The target was the ferric uptake regulator from Leptospira.

Target sequence: MESKKTVLRNTKQKGEILKVLEMAKGPLSIKEIYELSRKNLDNLGIATVYRAVNHLMETGTIHEIHLPGESSRFEASRHHHHHFHCKQCDRVYDIEICPIPLDKSPKGFTVDTHEIILYGTCSDCNSKAR

Starting minibinder sequence: FLEEFEFEERGARVRVSMAFDEDDDPEAVLYIEVERRGRFYRQLFSFPPFVDRRELFRRFGRVLRRFLRRFFR

Structure prediction before any mutation:
């Protein structure tokens, strides 16, 4: 049987993980979530992070960002925004530009949502280029 | 403890993460990601507290093989 102490610890751990995701400037990998969360949690385990992220996904509190050929990244569910993936440093940035009007559907189609991912070189990597 | 590996099988990219904690509440997970034809699948398996790493790795192997058989059937 799960103890009350274990239930309280799991709740605190999920809360800190969600806080980390809410304060992040872009989607985070599991490893990034772990490293950031352990700064404020004693004895945080990596398996605990996997389970917490999975639970937050199941409840819709966070959602998964897929980059082709890459491990999944996660972010807190928010209003619609888009992403930029830097191929040099592998960081993913939030972008607020939405160049596609949602009310322009292909003929005979209904568009429920869309996602824009830009690939390239971020400003930091450009300034360090040769 | 975290060990990750990746392979291709039947046109799919499979990523496997095996993770466990050994502290006060030893917990383990097997996390599987599959990318196939632009579609993504994810499954997490939780394991009860364990005392023997060799048995845990045998359980990881069995669950992974069962998942892949059902996924590719």
């Amino acid at each position: 049987m799960e103890s009350k102490k274990t239930v309280l610890r799991n709740t605190k751990q999920k809360g800190e993980i969600l806080k980390v995701l809410e304060m992040a400037k872009g989607p985070l990998s599991i490893k990034e979530i772990y490293e950031l969360s352990r700064k404020n949690l004693d004895n945080l385990g990596i398996a605990t992070v996997y389970r917490a992220v999975n639970h937050l996904m199941e409840t819709g509190t966070i959602h998964e960002i897929h980059l082709p050929g890459e491990s999944s990244r996660f972010e807190a569910s928010r209003h619609h925004h888009h992403h930029f993936h830097c191929k040099q440093c592998d960081r993913v940035y939030d972008i607020e530009i939405c160049p596609i009007p949602l009310d322009k559907s292909p003929k005979g189609f209904t568009v429920d949502t869309h996602e824009i991912i830009l690939y390239g070189t971020c400003s930091d990597c450009n300034s360090k280029a040769r | 403890f975290l060990e990750e590996f990746e392979f291709e099988e039947r046109g799919a990219r499979v990523r496997v993460s095996m993770a466990f904690d050994e502290d006060d509440d030893p917990e383990a997970v097997l996390y599987i990601e599959v990318e196939r034809r632009g579609r993504f699948y994810r499954q997490l398996f939780s394991f009860p507290p364990f005392v023997d790493r060799r048995e845990l790795f045998r359980r990881f192997g069995r669950v992974l093989r069962r998942f892949l058989r059902r996924f590719f059937r």

All structures and outcomes were computed predictions, with nothing measured in the laboratory.

The first variant carried S17M, in strand 2 of the binder, and the call was weaker predicted binding. The serine had both packed against the target's Y50 and hydrogen-bonded to it. Methionine kept only the packing, and the binder's L2 lost its own contact with Y50, suggesting that a long nonpolar side chain fitted poorly here. The starting design remained the current lead.

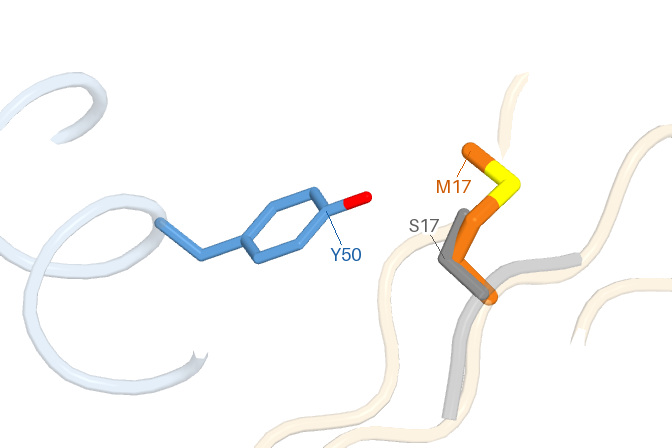
S17M beside the target's Y50, with the old side chain in gray, the new one in orange and the target in blue. Throughout, dashed lines are the polar contacts of just the one model drawn; a bond that most other predictions lack is treated as absent in the text.

With S17N, D25E, L44F and S46P applied, predicted binding was enhanced. In strand 4, leucine 44 had touched the target's Y50 and N54, and the larger phenylalanine also reached I30 and V53, plausibly burying more nonpolar surface. The binder's N17 preserved the hydrogen bond to Y50, while P46 only grazed the target. Its loop residue E25 kept the salt bridge to the target's R9 and added a hydrogen bond to T6. No change could be credited alone, and all four entered the current lead.

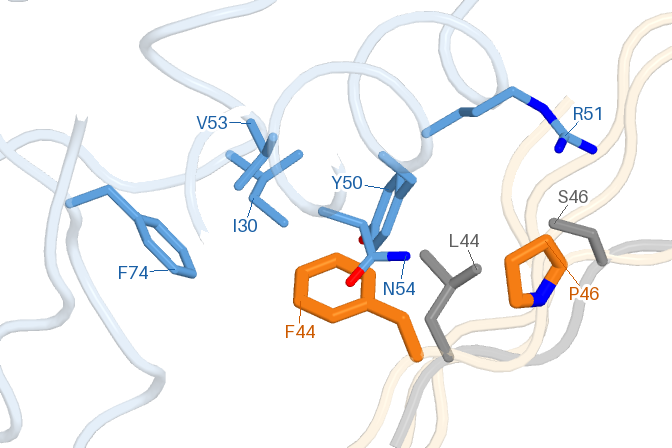
L44F and S46P with the target's I30, Y50, R51, V53, N54 and F74.

According to the prediction, F20I made the binder no better or worse at holding the target. Either side chain at this strand 2 position merely brushed the target's I46 and A47, so there was probably little to gain or lose. The change was not kept.

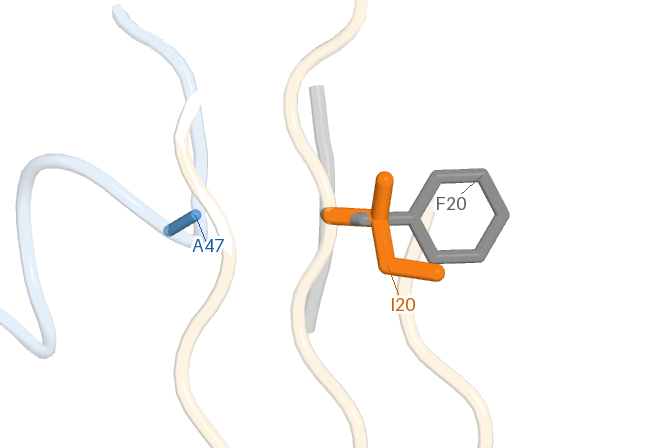
F20I near the target's A47.

For E27L and V29L, both in strand 3, the call was far weaker predicted binding. The glutamate's hydrogen bonds to the target's T48 and salt bridge to R51 gave way to leucine packing against A47 and R51. The binder's L29 added contact with A47, but its F44 lost the target's I30 and V53. Either the lost polar bonds or extra bulk at position 29 could have been responsible, and both changes were dropped.

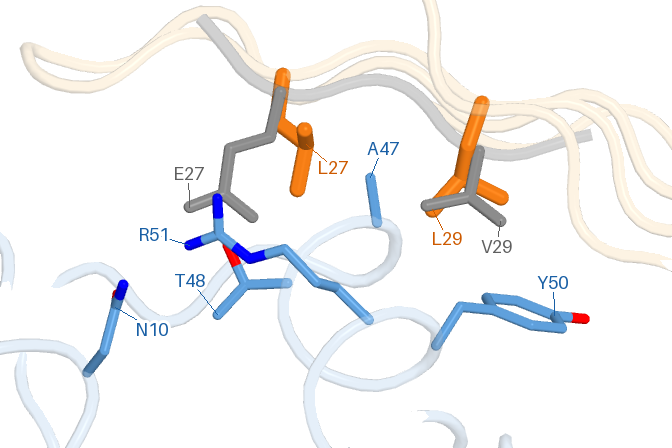
E27L and V29L with the target's A47, T48, Y50 and R51.

With R15Y, N17M, A19V and F20I applied along strand 2, expected binding was greatly reduced, and the current lead stood. The binder's R15 had hydrogen-bonded to the target backbone at G69 and E70, while its N17 and A19 lay against the target's Y50. The variant could not be placed reliably, so crowding around Y50 remained only a possible explanation.

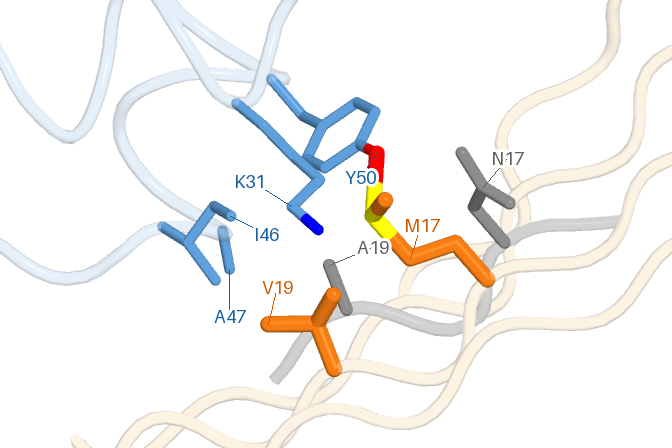
A19V and N17M with the target's K31, I46, A47 and Y50.

According to the prediction, L2E, F20K, E22D and F44V made the binder worse at holding the target. Valine 44 retained the target's N54 but lost I30, Y50 and V53. In strand 1, glutamate 2 hydrogen-bonded to Y50 where leucine had packed against it. Binder positions 20 and 22 had little or no contact before or after, which left reduced hydrophobic packing as a likely cause. None of the changes was retained.

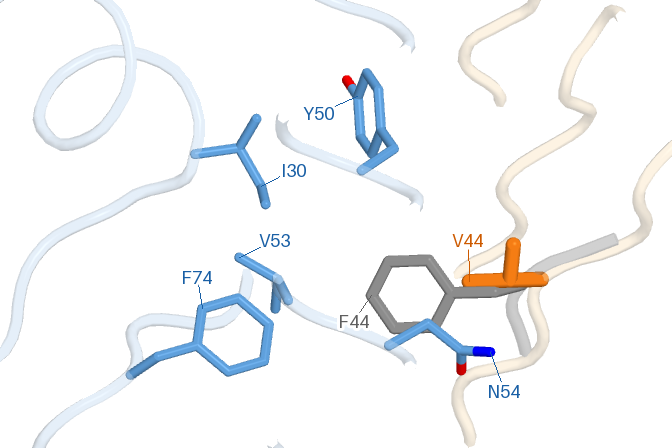
F44V with the target's I30, Y50, V53, N54 and F74.

For R15N and D21N, the call was no appreciable difference in predicted binding. Asparagine 15 hydrogen-bonded to the target's S71 in place of the G69 and E70 backbone. Asparagine 21, in strand 2, still bonded to the target's I46, A47 and T48, suggesting that hydrogen bonding mattered more there than charge. The current lead was unchanged.

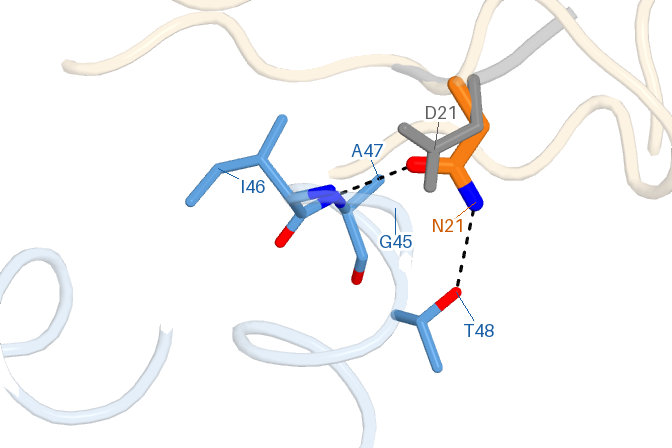
D21N with the target's G45, I46, A47 and T48.

With R42S applied in strand 4, modelled binding was enhanced. The arginine had formed a salt bridge with the target's E64, and serine made a hydrogen bond to it instead. The binder's Y31, on the neighbouring strand, gained hydrogen bonds to the target's E64 and S72. The smaller residue may have made room for this polar network, outweighing the lost ion pair. R42S joined the current lead.

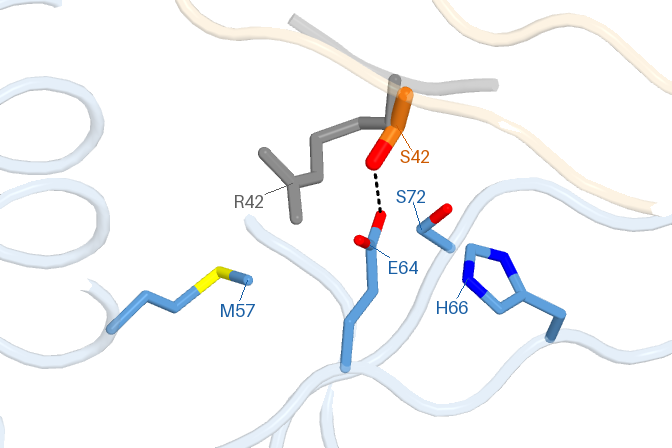
R42S with the target's M57, E64, H66 and S72.

According to the prediction, F44V alone made the binder far worse at holding the target. In the current lead, the phenyl ring lay against the target's Y50, V53, N54, M57 and F74, whereas valine reached only N54. This variant isolated position 44 and indicated that a short, branched side chain could not cover the largely hydrophobic patch. The phenylalanine stayed.

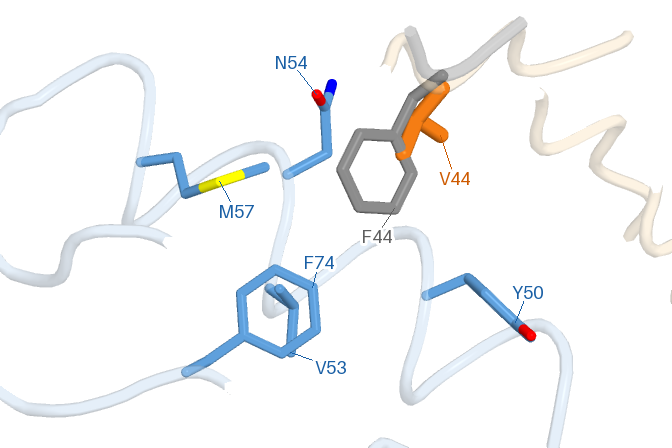
F44V with the target's Y50, V53, N54, M57 and F74.

For E25D, F44L, P46A and V63A, the call was far weaker predicted binding. Leucine 44 gave up the target's V53, M57 and F74, and the shorter aspartate 25 lost the bonds to T6 and R9. Binder position 46 remained marginal, and position 63, in the helix, had no consistent contact, so any effect of those changes was presumably indirect. The variant was set aside.

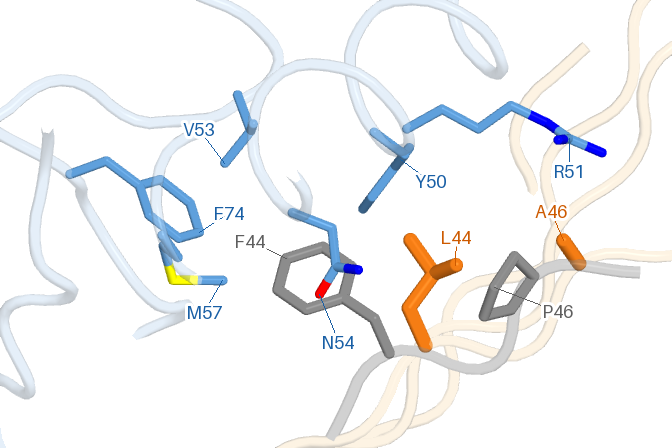
F44L and P46A with the target's Y50, R51, V53, N54, M57 and F74.

With E27I and E55R applied, computed binding was enhanced. Isoleucine 27 replaced polar bonds to the target's T48 and R51 with packing against A47, T48 and R51. The target's R51 still had a salt-bridge partner in the binder's E25, although that residue now also sat near the like-charged target E2. A β-branched residue may have suited both the strand and this surface. Position 55, in the binder's helix, made no lasting contact, but an effect of its charge reversal could not be excluded. Both changes entered the current lead.

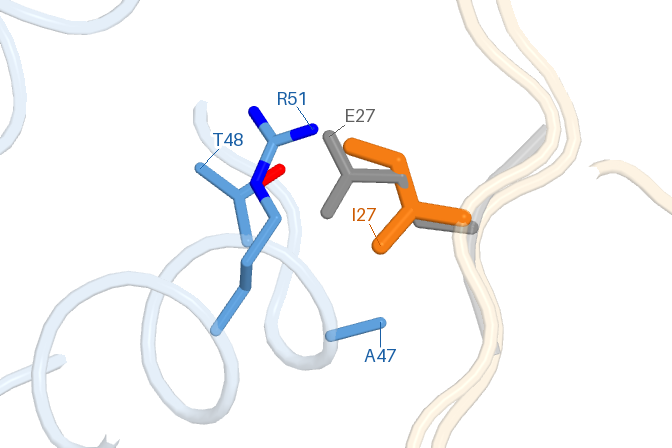
E27I with the target's A47, T48 and R51.

According to the prediction, R15Y and F44Y made the binder far worse at holding the target. The arginine had bonded to the target's E70 backbone, and the phenylalanine had rested on Y50, V53, N54 and F74. Burying a hydroxyl in that patch might have been costly, but no dependable complex emerged to show the new contacts or separate the changes. Neither was kept.

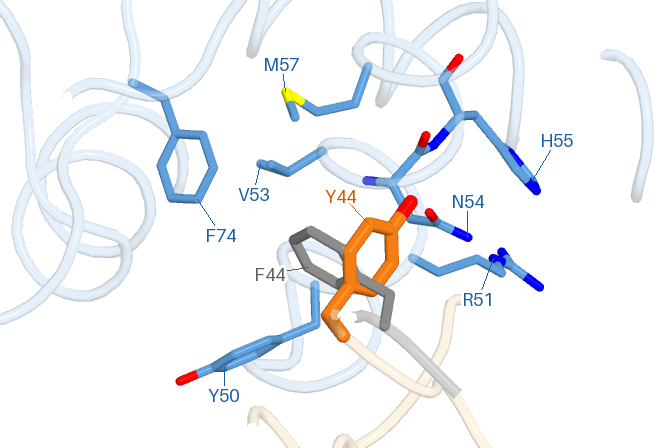
F44Y, with the variant laid onto the earlier design's pose, among target residues including Y50, V53, N54 and F74.

For N17S, E25D, Y31R and S42R, the call was far weaker predicted binding. Three changes restored starting residues, while Y31R removed a ring that had packed against the target's Y50 and hydrogen-bonded to E64 and S72. Neighbouring arginines at binder positions 31 and 42 could have disrupted that network, although the placement was too uncertain to tell. The current lead stood.

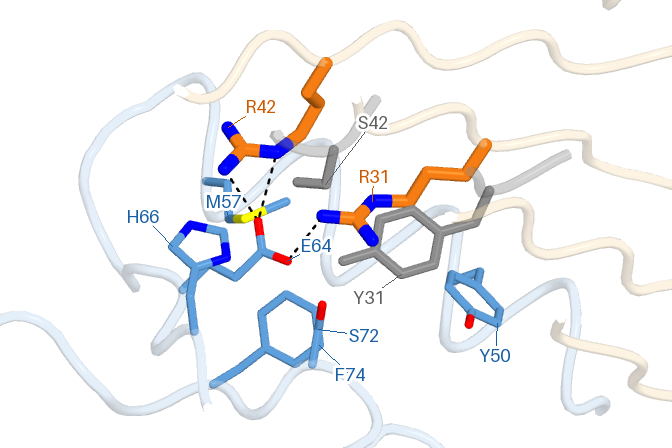
Y31R and S42R with target residues including Y50, E64 and S72.

With R13S, N17I, V29L and E33Y applied, expected binding was sharply reduced. The binder's R13 had touched the target's G69, its N17 and V29 had met Y50, and its E33 had hydrogen-bonded to S72. No reliable binding position was found, so new contacts could not explain the result, and the variant was discarded. Both variants containing V29L had fared far worse, though neither isolated it.

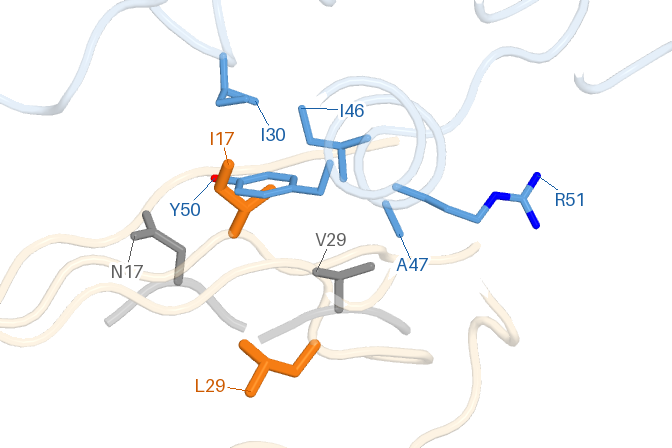
N17I and V29L, with the variant laid onto the earlier design's pose, near the target's I30, I46, A47, Y50 and R51.

According to the prediction, E25D and F44L made the binder worse at holding the target. Aspartate 25 preserved the salt bridges to the target's R9 and R51 and no longer sat close to its E2. Leucine 44, however, lost the target's V53 and F74, and the binder's Y31 lost its bond to S72. Removal of the aromatic ring seemed the likelier cause, and neither change was adopted.

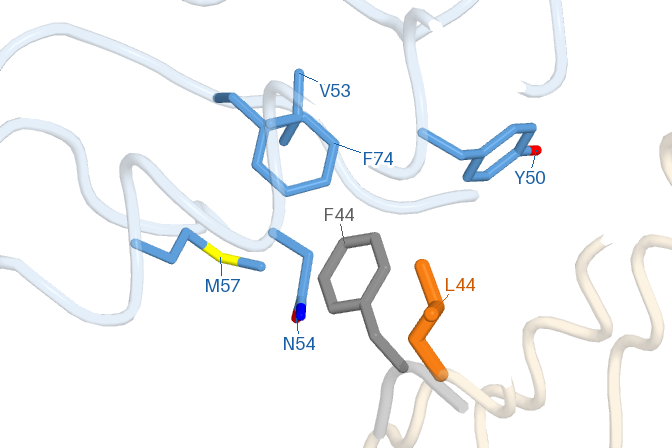
F44L with the target's Y50, V53, N54, M57 and F74.

For I27K and E33N, the call was weaker predicted binding. Lysine 27 hydrogen-bonded to the target's T48 but lost the packing against A47, and its positive charge may have been unfavorable beside R51. Asparagine 33, in strand 3, held the side chain of the target's S72 but no longer its backbone. The current lead was retained.

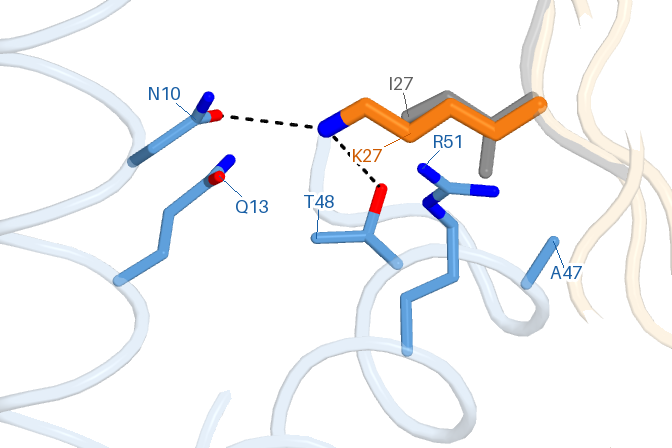
I27K with the target's N10, Q13, A47, T48 and R51.

With L2I, E4D, I27M and E33V applied, modelled binding was reduced. Binder positions 2 and 27 kept their packing partners. The shorter aspartate 4 lost the salt bridge to the target's K31, valine 33 could not replace the hydrogen bonds to S72, and the binder's E35 let go of the target's G69 backbone. These polar losses were the likeliest explanation, and the changes were dropped.

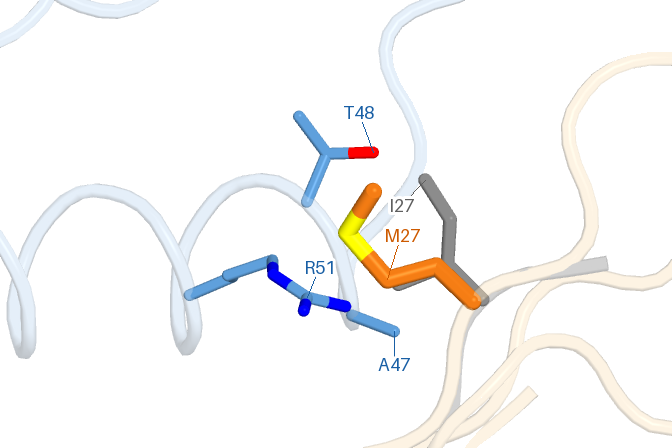
I27M with the target's A47, T48 and R51.

According to the prediction, F20I, E25V, Y31F and F40P made the binder far worse at holding the target. Valine 25 forfeited the salt bridges to the target's R9 and R51. Phenylalanine 31 still packed against the target's Y50 and added I30, but lacked the hydroxyl that had bonded to E64 and S72. Proline 40 lost the target's H66, L67 and P68 and may have distorted strand 4. F20I had been neutral in an earlier lead, so the other changes probably accounted for the decline. None was kept.

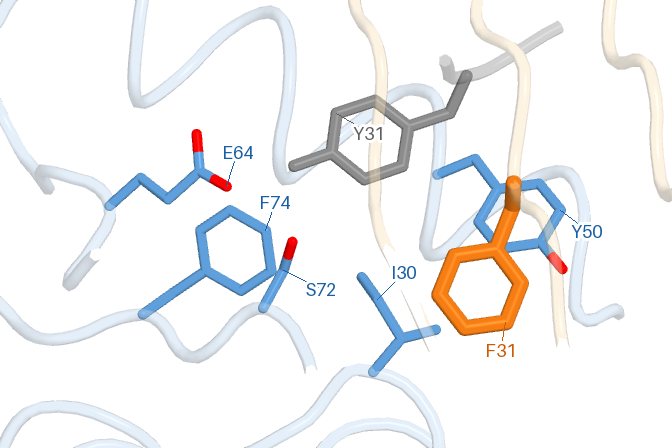
Y31F with the target's I30, Y50, E64, S72 and F74.

The best design overall carried S17N, D25E, E27I, R42S, L44F, S46P and E55R. Its predicted binding was far better than that of the starting design, and its interface was modelled with confidence.

Final sequence: FLEEFEFEERGARVRVNMAFDEDDEPIAVLYIEVERRGRFYSQFFPFPPFVDRRRLFRRFGRVLRRFLRRFFR

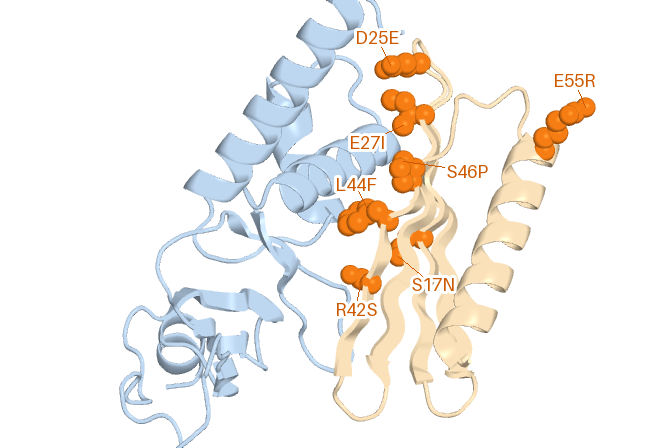
The whole final complex, with the target in pale blue, the binder in pale orange and side chains that differ from the start as orange spheres.

The predictions favored a binder sheet laid across the target helix bearing A47, Y50 and R51. The clearest preference was for phenylalanine at binder position 44, covering the target's Y50, V53, N54 and F74. Serine was preferred to arginine at 42, apparently because it let the binder's Y31 bond to the target's E64 and S72. Support for compact residues at 17, 19 and 29 around Y50, and for isoleucine at 27, came mostly from combined changes.

Around this core, the favored design used glutamates at 4, 25 and 33 to reach the target's K31, its R9 and R51, and its S72, respectively. It also placed phenylalanine 40 against the target's H66–P68 loop and a hydrogen-bonding aspartate at 21 beside I46–T48, where asparagine was tolerated. The predictions argued directly against valine at 44 and methionine at 17. Less directly, they disfavored leucine or tyrosine at 44, added bulk at 29, tyrosine at 15, and removing the hydroxyl at 31 or the carboxylate at 33.